Designing a minibinder against an Acetobacteraceae Hda lid domain-containing protein

Target, the Hda lid domain-containing protein: MVGDERGDAASSARRQLTLALRPPQDLTAARFVPAVSNAAARTWLAQMNWPDRRLWLWGPEGSGKTHLLHVWADRMAAPVVDARHLDSETLLRDDPACAALAIDSLESCRDERALLHLLNRAREKRVRLLLAARVPPARLDVALPDLASRLRAIAAVAIARPDDRLRATLLLRLLAERQLVVPQPVVDWLWQHLPRTGSAILQAVQRLDEAALTHGRPVTRAFAQLVLADLLAPDGSAYDDDDDFMIDEAATGPVV

Starting binder: MSRRAKVLLTLFRYYDKFMREGEGPVAAHVLQIIFEQAFELFEEDPDAAIELFESFVESIGDPEFLEMGRDYLERLREIKNQ

This is the structural model for those sequences.
């Protein structure tokens, strides 16, 4: 018991201190402002006087729209709702203290009547709405004509594809998470030659990690070219979703 | 040197690169990764994590993040000595 007590106290203290050592979670939120591709969006999000208290934020997957939406929601003390999970029961709560609401993933909305009701109620209660989607309102596939008309009236702002430098941080993060040692010239080469999508970067890191582990070899440029040859060169069989929404012309493509 | 320590050194070089290029927001993203990896290294090898982070912390260019880095280093030292 005594040895267990000392061991338990040290283990408990280490766990508490480990939780306190978590990286600063707001570091990127405090600095997630100035990518050139999102300057217009940041300007709109800073304003308090959106037309009809609505703003539609849209951009391709990996554009950073969800991050901006959460930054705004946090500042406004606004709940964030995934449009996939809208239903009449979820939206029937009356919260008179709620002054703002964020709705993400509008392209995945399954209950258009719940969304229409939410829009009407938010207008009645003067709730500020931030809505996020992959497409502008006019290109959203909406069956209800009344909802389509309401959404098209919302002021919309685009986030362009994230600039290459922000995408480089994703590559660096994935390499670090896998403890994959890649010399800086090889990292730079990978960045310049990979398809510029989140899925391509993820797949490349996963392949390099598996191959390096299996063969016990350092990740050189030649090794990377060998392992990633089919990812760097499109073949005729792979349009299914290896590179979902990596470029602007593919931003509204088929489901992947 | 462990793989995690080598990865951390690479991240330091990218932080310095982006700061020299005037890419403060991108550098802040790299700094977040640095803090995460220093924590992971500390769980594995506290001495190496402290030594490496100590060698880097004074190159943090933003005053608020520099203060956060110094506090973080002090907390690592406190936990190691328990």
């Amino acid at each position: 018991m005594v040895g267990d007590e000392r061991g338990d106290a040290a283990s408990s203290a280490r766990r508490q201190l480990t939780l306190a050592l978590r990286p600063p979670q707001d570091l990127t939120a405090a600095r997630f402002v100035p990518a050139v591709s999102n300057a217009a969006a940041r300007t709109w999000l800073a304003q308090m006087n959106w037309p009809d208290r609505r703003l539609w934020l849209w951009g391709p997957e990996g554009s950073g729209k969800t991050h901006l939406l959460h930054v705004w929601a946090d500042r406004m003390a606004a709940p964030v709702v995934d449009a996939r999970h809208l239903d009449s029961e979820t939206l029937l709560r009356d919260d008179p203290a709620c002054a703002a609401l964020a709705i993400d993933s509008l392209e995945s909305c399954r209950d258009e009547r719940a969304l229409l009701h939410l829009l009407n109620r938010a207008r009645e209660k003067r709730v500020r709405l931030l809505l996020a989607a992959r497409v502008p309102p006019a290109r959203l596939d909406v069956a209800l004509p009344d909802l389509a008309s309401r959404l098209r009236a919302i002021a919309a702002v685009a986030i362009a594809r994230p600039d290459d430098r922000l995408r480089a941080t994703l590559l660096l993060r994935l390499l670090a998470e896998r403890q994959l040692v890649v010399p800086q010239p090889v990292v730079d080469w990978l960045w310049q030659h990979l398809p510029r999508t989140g899925s391509a970067i993820l797949q490349a890191v996963q392949r390099l990690d598996e191959a390096a582990l299996t063969h016990g070899r350092p990740v050189t440029r030649a090794f990377a070219q060998l392992v990633l040859a089919d990812l760097l060169a499109p073949d005729g069989s792979a349009y299914d979703d290896d590179d979902d929404f990596m470029i602007d012309e593919a931003a509204t493509g088929p489901v992947v | 040197m462990s793989r995690r320590a080598k990865v951390l050194l690479t991240l330091f070089r990218y932080y310095d690169k982006f700061m020299r290029e005037g890419e403060g927001p991108v550098a802040a993203h790299v700094l977040q990764i640095i803090f995460e990896q220093a924590f992971e290294l500390f769980e594995e090898d506290p001495d190496a994590a402290i030594e490496l982070f100590e060698s880097f912390v004074e190159s943090i260019g933003d005053p608020e993040f520099l203060e956060m880095g110094r506090d973080y280093l002090e907390r690592l030292r406190e936990i190691k000595n328990q």

All structures and binding outcomes here are computed predictions, not measurements.

Round 1. The edits are p.Phe18Gln/p.Gln32Met/p.Phe39Arg/p.Tyr72Val. In the binder, Phe18 (helix 1) grazes target Leu172, Gln32 (helix 2) meets target Leu27, and Phe39 (helix 2) and Tyr72 (helix 4) both rest on target Leu21. In predicted binding, this is a large step backward from the start. No reliable pose emerges, but removing both rings from target Leu21 plausibly breaks up a hydrophobic cluster.

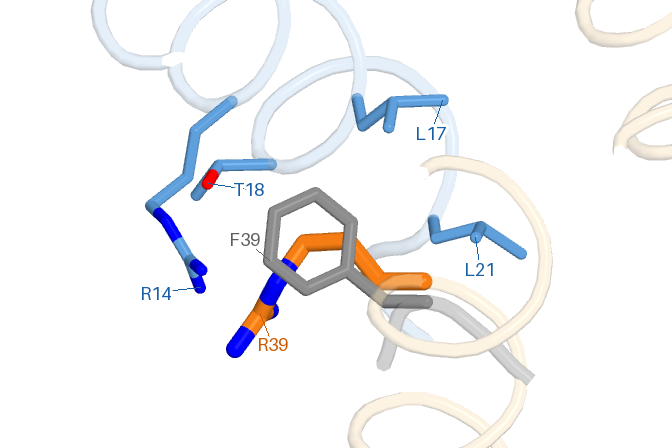
Binder edit p.Phe39Arg with target Arg14, Leu17, Thr18 and Leu21; close-ups show the old side chain gray, the new one orange and target residues blue. Throughout, dashed lines are the polar contacts of just the one model drawn; the text goes by what most predictions agree on, which may be fewer bonds.

Round 2. The starting design receives p.Arg4Glu/p.Tyr14Phe/p.Gln32Ile/p.Met68Leu. On helix 1, Arg4 touches target Gln179 and Tyr14 hydrogen-bonds to target Gln184 and Asp188. Binder Gln32 and Met68 meet target Leu27 and Pro24, respectively. Together, the edits are predicted to loosen binding greatly. The variant cannot be placed with confidence, so its contacts cannot identify a cause.

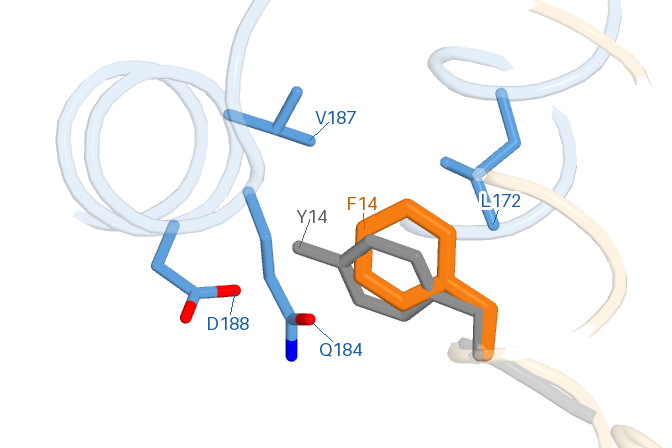
Edit p.Tyr14Phe, laid onto the earlier pose, with target Leu172, Gln184, Val187 and Asp188.

Round 3. Next comes p.Val7Ala/p.Pro25Val/p.Met68Gly. Binder Val7 (helix 1) nestles among target Ala176, Gln179 and Val181, Pro25 (helix 2) has no lasting partner, and Met68 (helix 4) covers target Pro24. The set sharply weakens predicted binding. Val25 reaches target Pro34, but Ala7 and Gly68 only skim the surface, suggesting that the lost packing outweighs the gain.

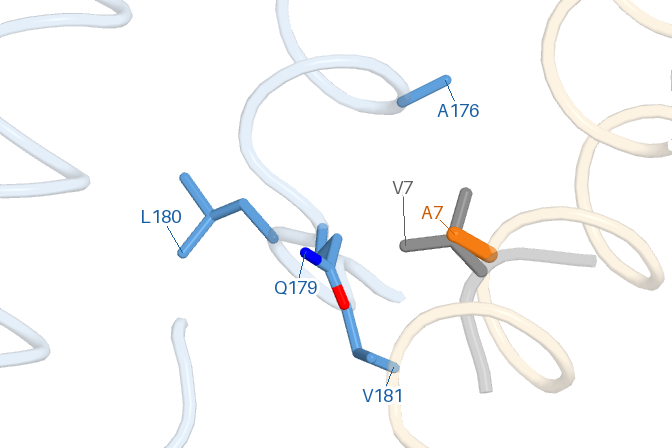
Edit p.Val7Ala with target Ala176, Gln179 and Val181.

Round 4. This round tries p.Arg3Trp/p.Tyr14Leu/p.Glu36Lys/p.Phe39His. Binder Arg3, Tyr14 and Phe39 lie against target Val181, Leu172 and Leu21, respectively, while Glu36 (helix 2) forms a salt bridge with target Arg173. The computed consequence for complex formation is a large loss. The pose is uncertain, though placing lysine opposite target Arg173 could turn attraction into repulsion.

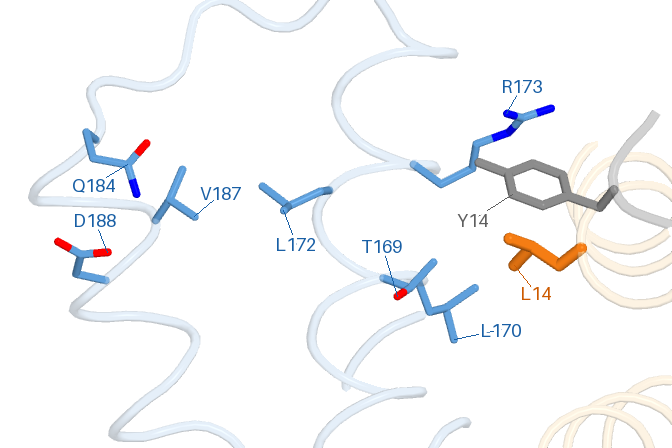
Edit p.Tyr14Leu with target Leu172, Gln184, Val187 and Asp188.

Round 5. The edits are p.Glu23Lys/p.Phe39Tyr/p.Glu44Met. Binder loop residue Glu23 pairs with target Arg165, Phe39 contacts target Thr18 and Leu21, and Glu44 (helix 2) brushes target Gln179. In modelled binding, this is a step backward. The binder shifts: Lys23 loses the salt bridge, Tyr39 keeps only target Leu21, and Met44 finds no steady partner. The charge reversal is a plausible cause, although it is not isolated.

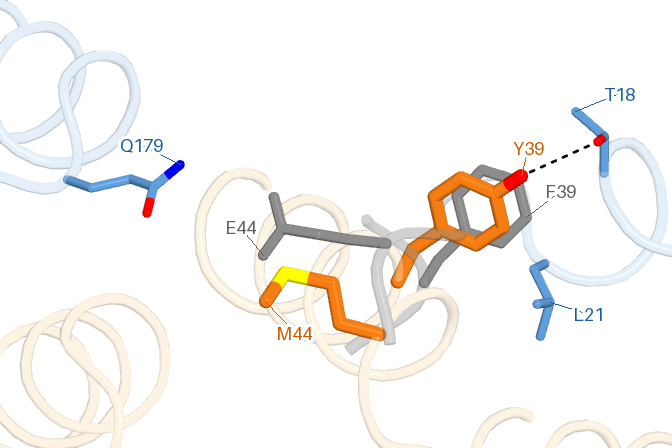
Edits p.Phe39Tyr/p.Glu44Met with target Thr18, Leu21 and Gln179.

Round 6. Next is p.Arg4Tyr/p.Lys17Asn/p.Ala28Trp. Binder Arg4 touches target Gln179, Lys17 (helix 1) grazes target Gln184, and Ala28 (helix 2) just reaches target Leu27 and Thr28. Built into the starting design, these edits are expected to loosen binding greatly. Tyr4 and Asn17 keep their partners, but Trp28 meets target Arg22 in a displaced pose, and Val7 loses target Val181. The bulky indole may force that move.

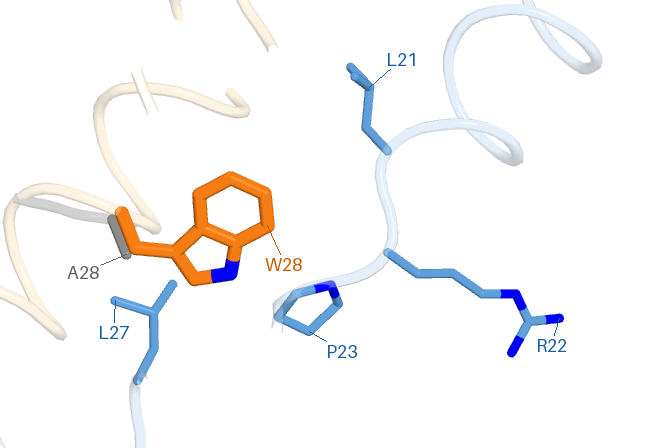
Edit p.Ala28Trp, with the old binder laid onto the new pose, and target Leu21, Arg22, Pro23 and Leu27.

Round 7. This round introduces p.Glu23Phe/p.Gln32Ile/p.Phe35Trp/p.Gln37Ile. Binder Glu23 pairs with target Arg165. Along helix 2, Gln32 meets target Leu27, Phe35 covers target Pro23 and Pro24, and Gln37 touches target Ala176. The set strongly weakens predicted binding. Trp35 and Ile37 keep their partners, but Ile32 disengages and Phe23 merely leans on target Arg165. Added hydrophobic surface apparently cannot replace the lost interactions.

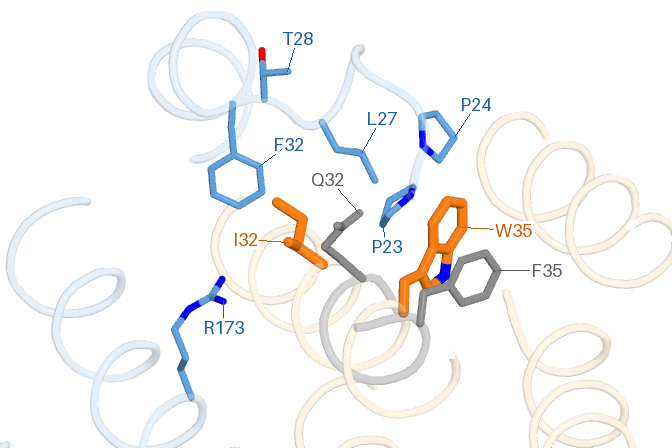
Edits p.Gln32Ile/p.Phe35Trp with target Pro23, Pro24 and Leu27.

Round 8. The edits are p.Glu23Lys/p.Gln32Phe/p.Ile33Leu. Binder Glu23 and Gln32 engage target Arg165 and Leu27, while Ile33 (helix 2) sits against target Leu172 and Arg173. For complex formation, the prediction is a loss. Leu33 retains its contacts, but the pose moves, Lys23 has no stable partner and Phe32 leaves target Leu27. Again, a positive charge near target Arg165 may contribute.

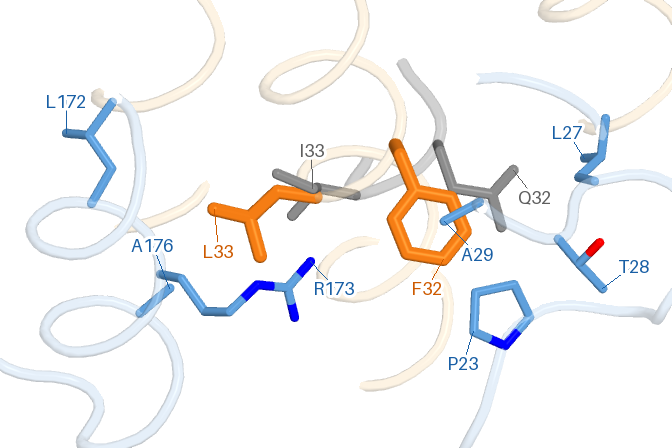
Edits p.Gln32Phe/p.Ile33Leu with target Leu27, Leu172 and Arg173.

Round 9. The start, still the best design so far, receives p.Tyr14Phe/p.Val26Ala/p.Phe39Tyr/p.Glu43Phe. Binder Tyr14 lies on target Leu172 and Val187 and hydrogen-bonds to target Gln184 and Asp188. On helix 2, Val26 touches target Arg165, Phe39 meets target Thr18 and Leu21, and Glu43 grazes target Thr18. In predicted binding, this is an improvement, and all four edits carry forward. Phe14 stays packed without the hydrogen bonds, Ala26 keeps its partner, Tyr39 hydrogen-bonds to target Thr18, and Phe43 covers target Arg14 and Leu17. Binder Glu40 and Lys17 gain salt bridges to target Arg14 and Asp188, respectively. Fuller coverage of the target helix bearing Leu17 probably helps. The edits at 14 and 39 also appeared in losing sets, so a group's result is no verdict on each member.

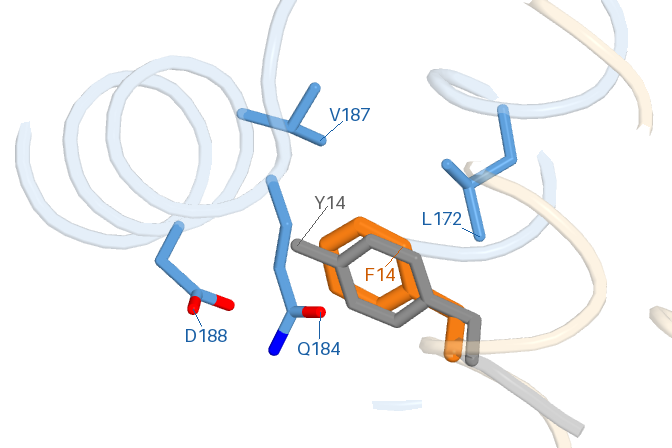
Edit p.Tyr14Phe with target Leu172, Gln184, Val187 and Asp188.

Round 10. The updated design receives p.Phe18His/p.Gln37Gly/p.Phe43Trp/p.Tyr72Gly. Binder Phe18, Gln37 and Phe43 touch target Arg165, Ala176 and Leu17, respectively, while Tyr72 covers target Leu21, Pro23 and Pro24. These edits are predicted to loosen binding substantially. No dependable pose results, but the glycines remove side-chain packing and may destabilize helices 2 and 4.

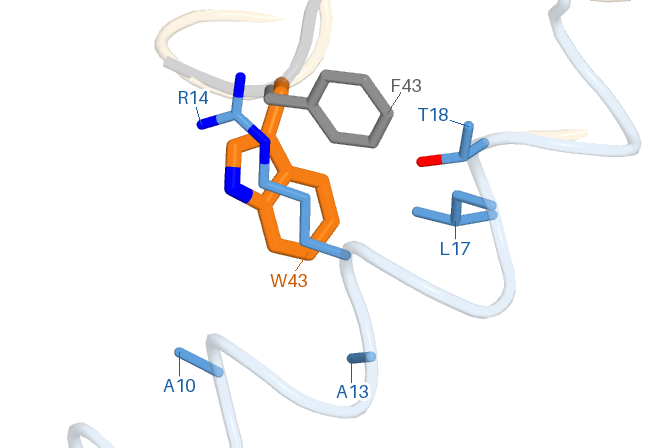
Edit p.Phe43Trp, laid onto the earlier pose, with target Arg14, Leu17 and Thr18.

Round 11. Next comes p.Lys17Gln/p.His29Val/p.Phe35Ile. Binder Lys17 pairs with target Asp188 but lies near the similarly charged target Arg165. On helix 2, His29 contacts target Thr28, Leu166 and Thr169, and Phe35 covers target Pro24 and Leu27. The set improves predicted binding and carries forward. Gln17 hydrogen-bonds to target Gln184, Val29 keeps target Thr169, and Ile35 meets target Pro23. Elsewhere, Phe18 gains target Leu172, and Tyr39 reaches target Leu17 and the backbone of target Arg14. Reduced repulsion and smaller side chains may let the binder settle better, though no single edit can take credit.

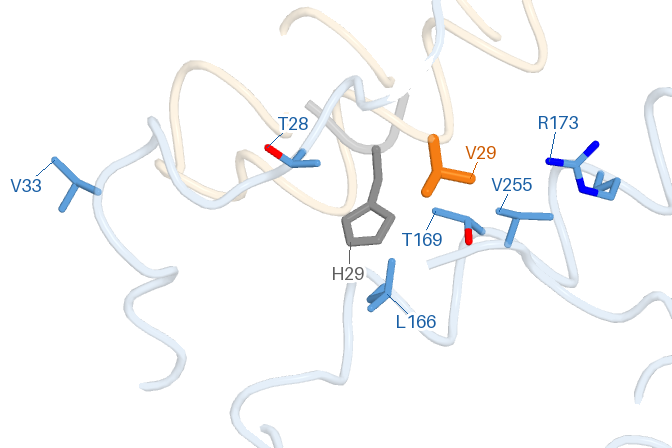
Edit p.His29Val with target Thr28, Leu166 and Thr169.

Round 12. The best design so far receives p.Val7Tyr/p.Pro25Met/p.Ile33Trp/p.Ile79Trp. Binder Val7 rests on target Ala176 and Val181, Pro25 grazes target Leu166, Ile33 meets target Leu172 and Arg173, and Ile79 (helix 4) touches target Leu17 and Leu21. The modelled effect on complex formation is a large loss. The pose is unresolved, but enlarging three already packed side chains probably overcrowds the interface.

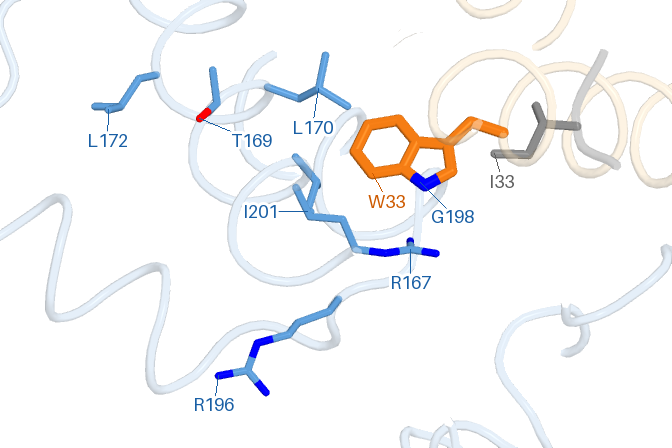
Edit p.Ile33Trp with target Thr169, Leu170 and Leu172.

Round 13. The edits are p.Leu11Ile/p.Glu36Trp/p.Glu40Lys/p.Glu64Leu. Binder Leu11 (helix 1) brushes target Leu172 and Ala176. Glu36 and Glu40 (helix 2) and Glu64 (helix 4) form salt bridges with target Arg173, Arg14 and Arg31, respectively. In computed binding, this is a large step backward. Ile11 changes little, but in a shifted pose Trp36 meets target Arg22 and Pro23, Lys40 disengages, and Leu64 touches target Phe32. Losing those charge pairs is the likely cause.

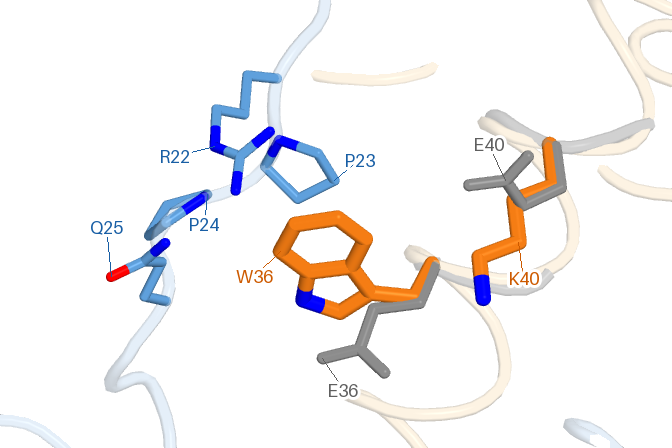
Edits p.Glu36Trp/p.Glu40Lys, with the old binder laid onto the new pose, and target Arg22, Pro23 and Pro24.

Round 14. This round tries p.Phe18Pro/p.Val29Ala/p.Phe65His. Binder Phe18 lies against target Arg165 and Leu172, Val29 against target Thr169, and Phe65 (helix 4) against target Phe32. Built into the best design so far, the edits are predicted to loosen binding greatly. Ala29 keeps its partner, but the binder moves, and Pro18 and His65 lose steady contact. Proline, lacking a backbone hydrogen-bond donor, may also distort helix 1.

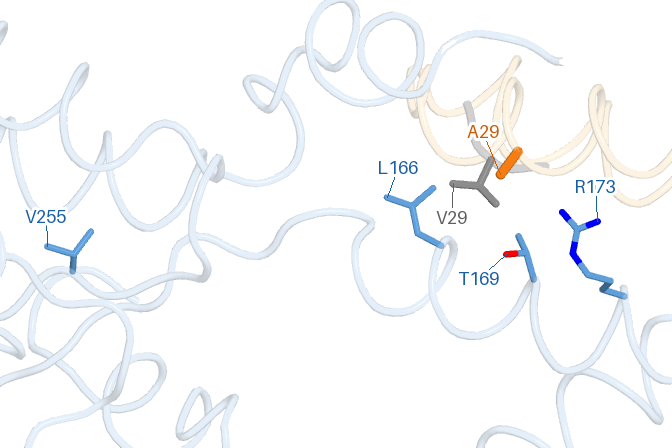
Edit p.Val29Ala with target Leu166, Thr169 and Arg173.

Round 15. Next is p.Glu23Leu/p.Tyr39Leu/p.Ile79Leu. Binder Glu23 touches target Ala35 and Arg165. Tyr39 hydrogen-bonds to target Arg14 and Thr18 and, like Ile79, covers target Leu17 and Leu21. The set weakens predicted binding. Leu23 keeps target Arg165, but Leu39 lacks the hydrogen bonds, and neither it nor Leu79 retains target Leu21. This patch seems to need shape and polar contacts as well as hydrophobicity.

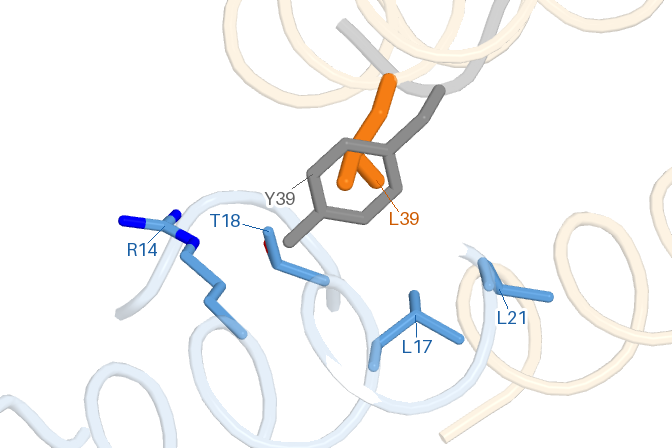
Edit p.Tyr39Leu with target Arg14, Leu17, Thr18 and Leu21.

Round 16. The edits are p.Ile33Met/p.Phe43Met/p.Arg75Gln. Binder Ile33 meets target Leu172 and Arg173, Phe43 covers target Arg14 and Leu17, and Arg75 (helix 4) hydrogen-bonds to the backbone of target Arg22. The predicted consequence for complex formation is a loss. Met33 adds target Thr169, Met43 moves to target Arg15 and Thr18, and Gln75 rests on target Leu21. Binder Tyr39 and Glu40 both lose target Arg14, which may explain the decline.

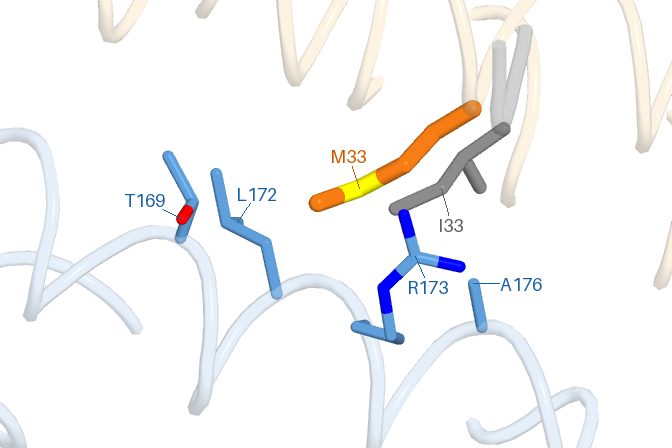
Edit p.Ile33Met with target Thr169, Leu172, Arg173 and Ala176.

The best design overall combines the edits of rounds 9 and 11 and is predicted to bind far better than the start, with a confidently modelled interface.

Final binder: MSRRAKVLLTLFRFYDQFMREGEGPAAAVVLQIIIEQAYELFFEDPDAAIELFESFVESIGDPEFLEMGRDYLERLREIKNQ

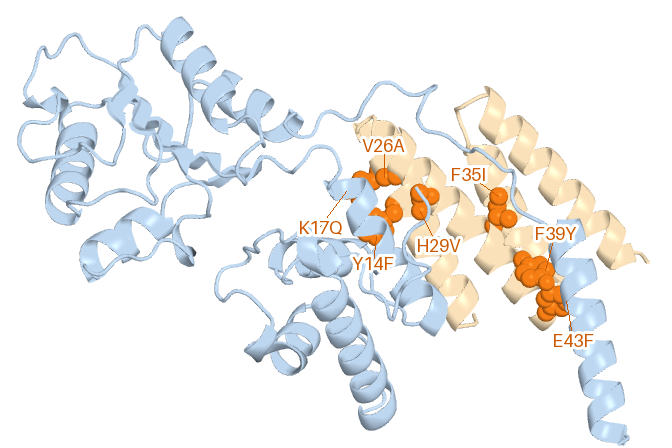
The final complex, target pale blue and binder pale orange, with side chains that differ from the start as orange spheres.

The predictions favor compact hydrophobic side chains where the fit looks close: binder Val7 on target Ala176 and Val181, Val29 on target Thr169, Ile33 on target Leu172, and Ile35 on target Pro23. They favor phenyl rings at binder 14 and 18 around target Leu172, and at 65 against target Phe32. The target patch from Arg14 to Leu21 suits a hydrogen-bonding ring at binder 39 and a hydrophobic ring at 43, supported by binder Tyr72, Leu76 and Ile79.

Around this packing, the models favor glutamates at binder 36, 40 and 64 facing target Arg173, Arg14 and Arg31, plus binder Glu21, Glu23 and a neutral Gln17 around target Arg165 and Gln184. Because edits always come in groups, these preferences remain inferences. The predictions argue against removing or reversing those negative charges, forcing bulky rings into snug sites, uncovering target Leu21, and putting glycine or proline at contact positions within helices.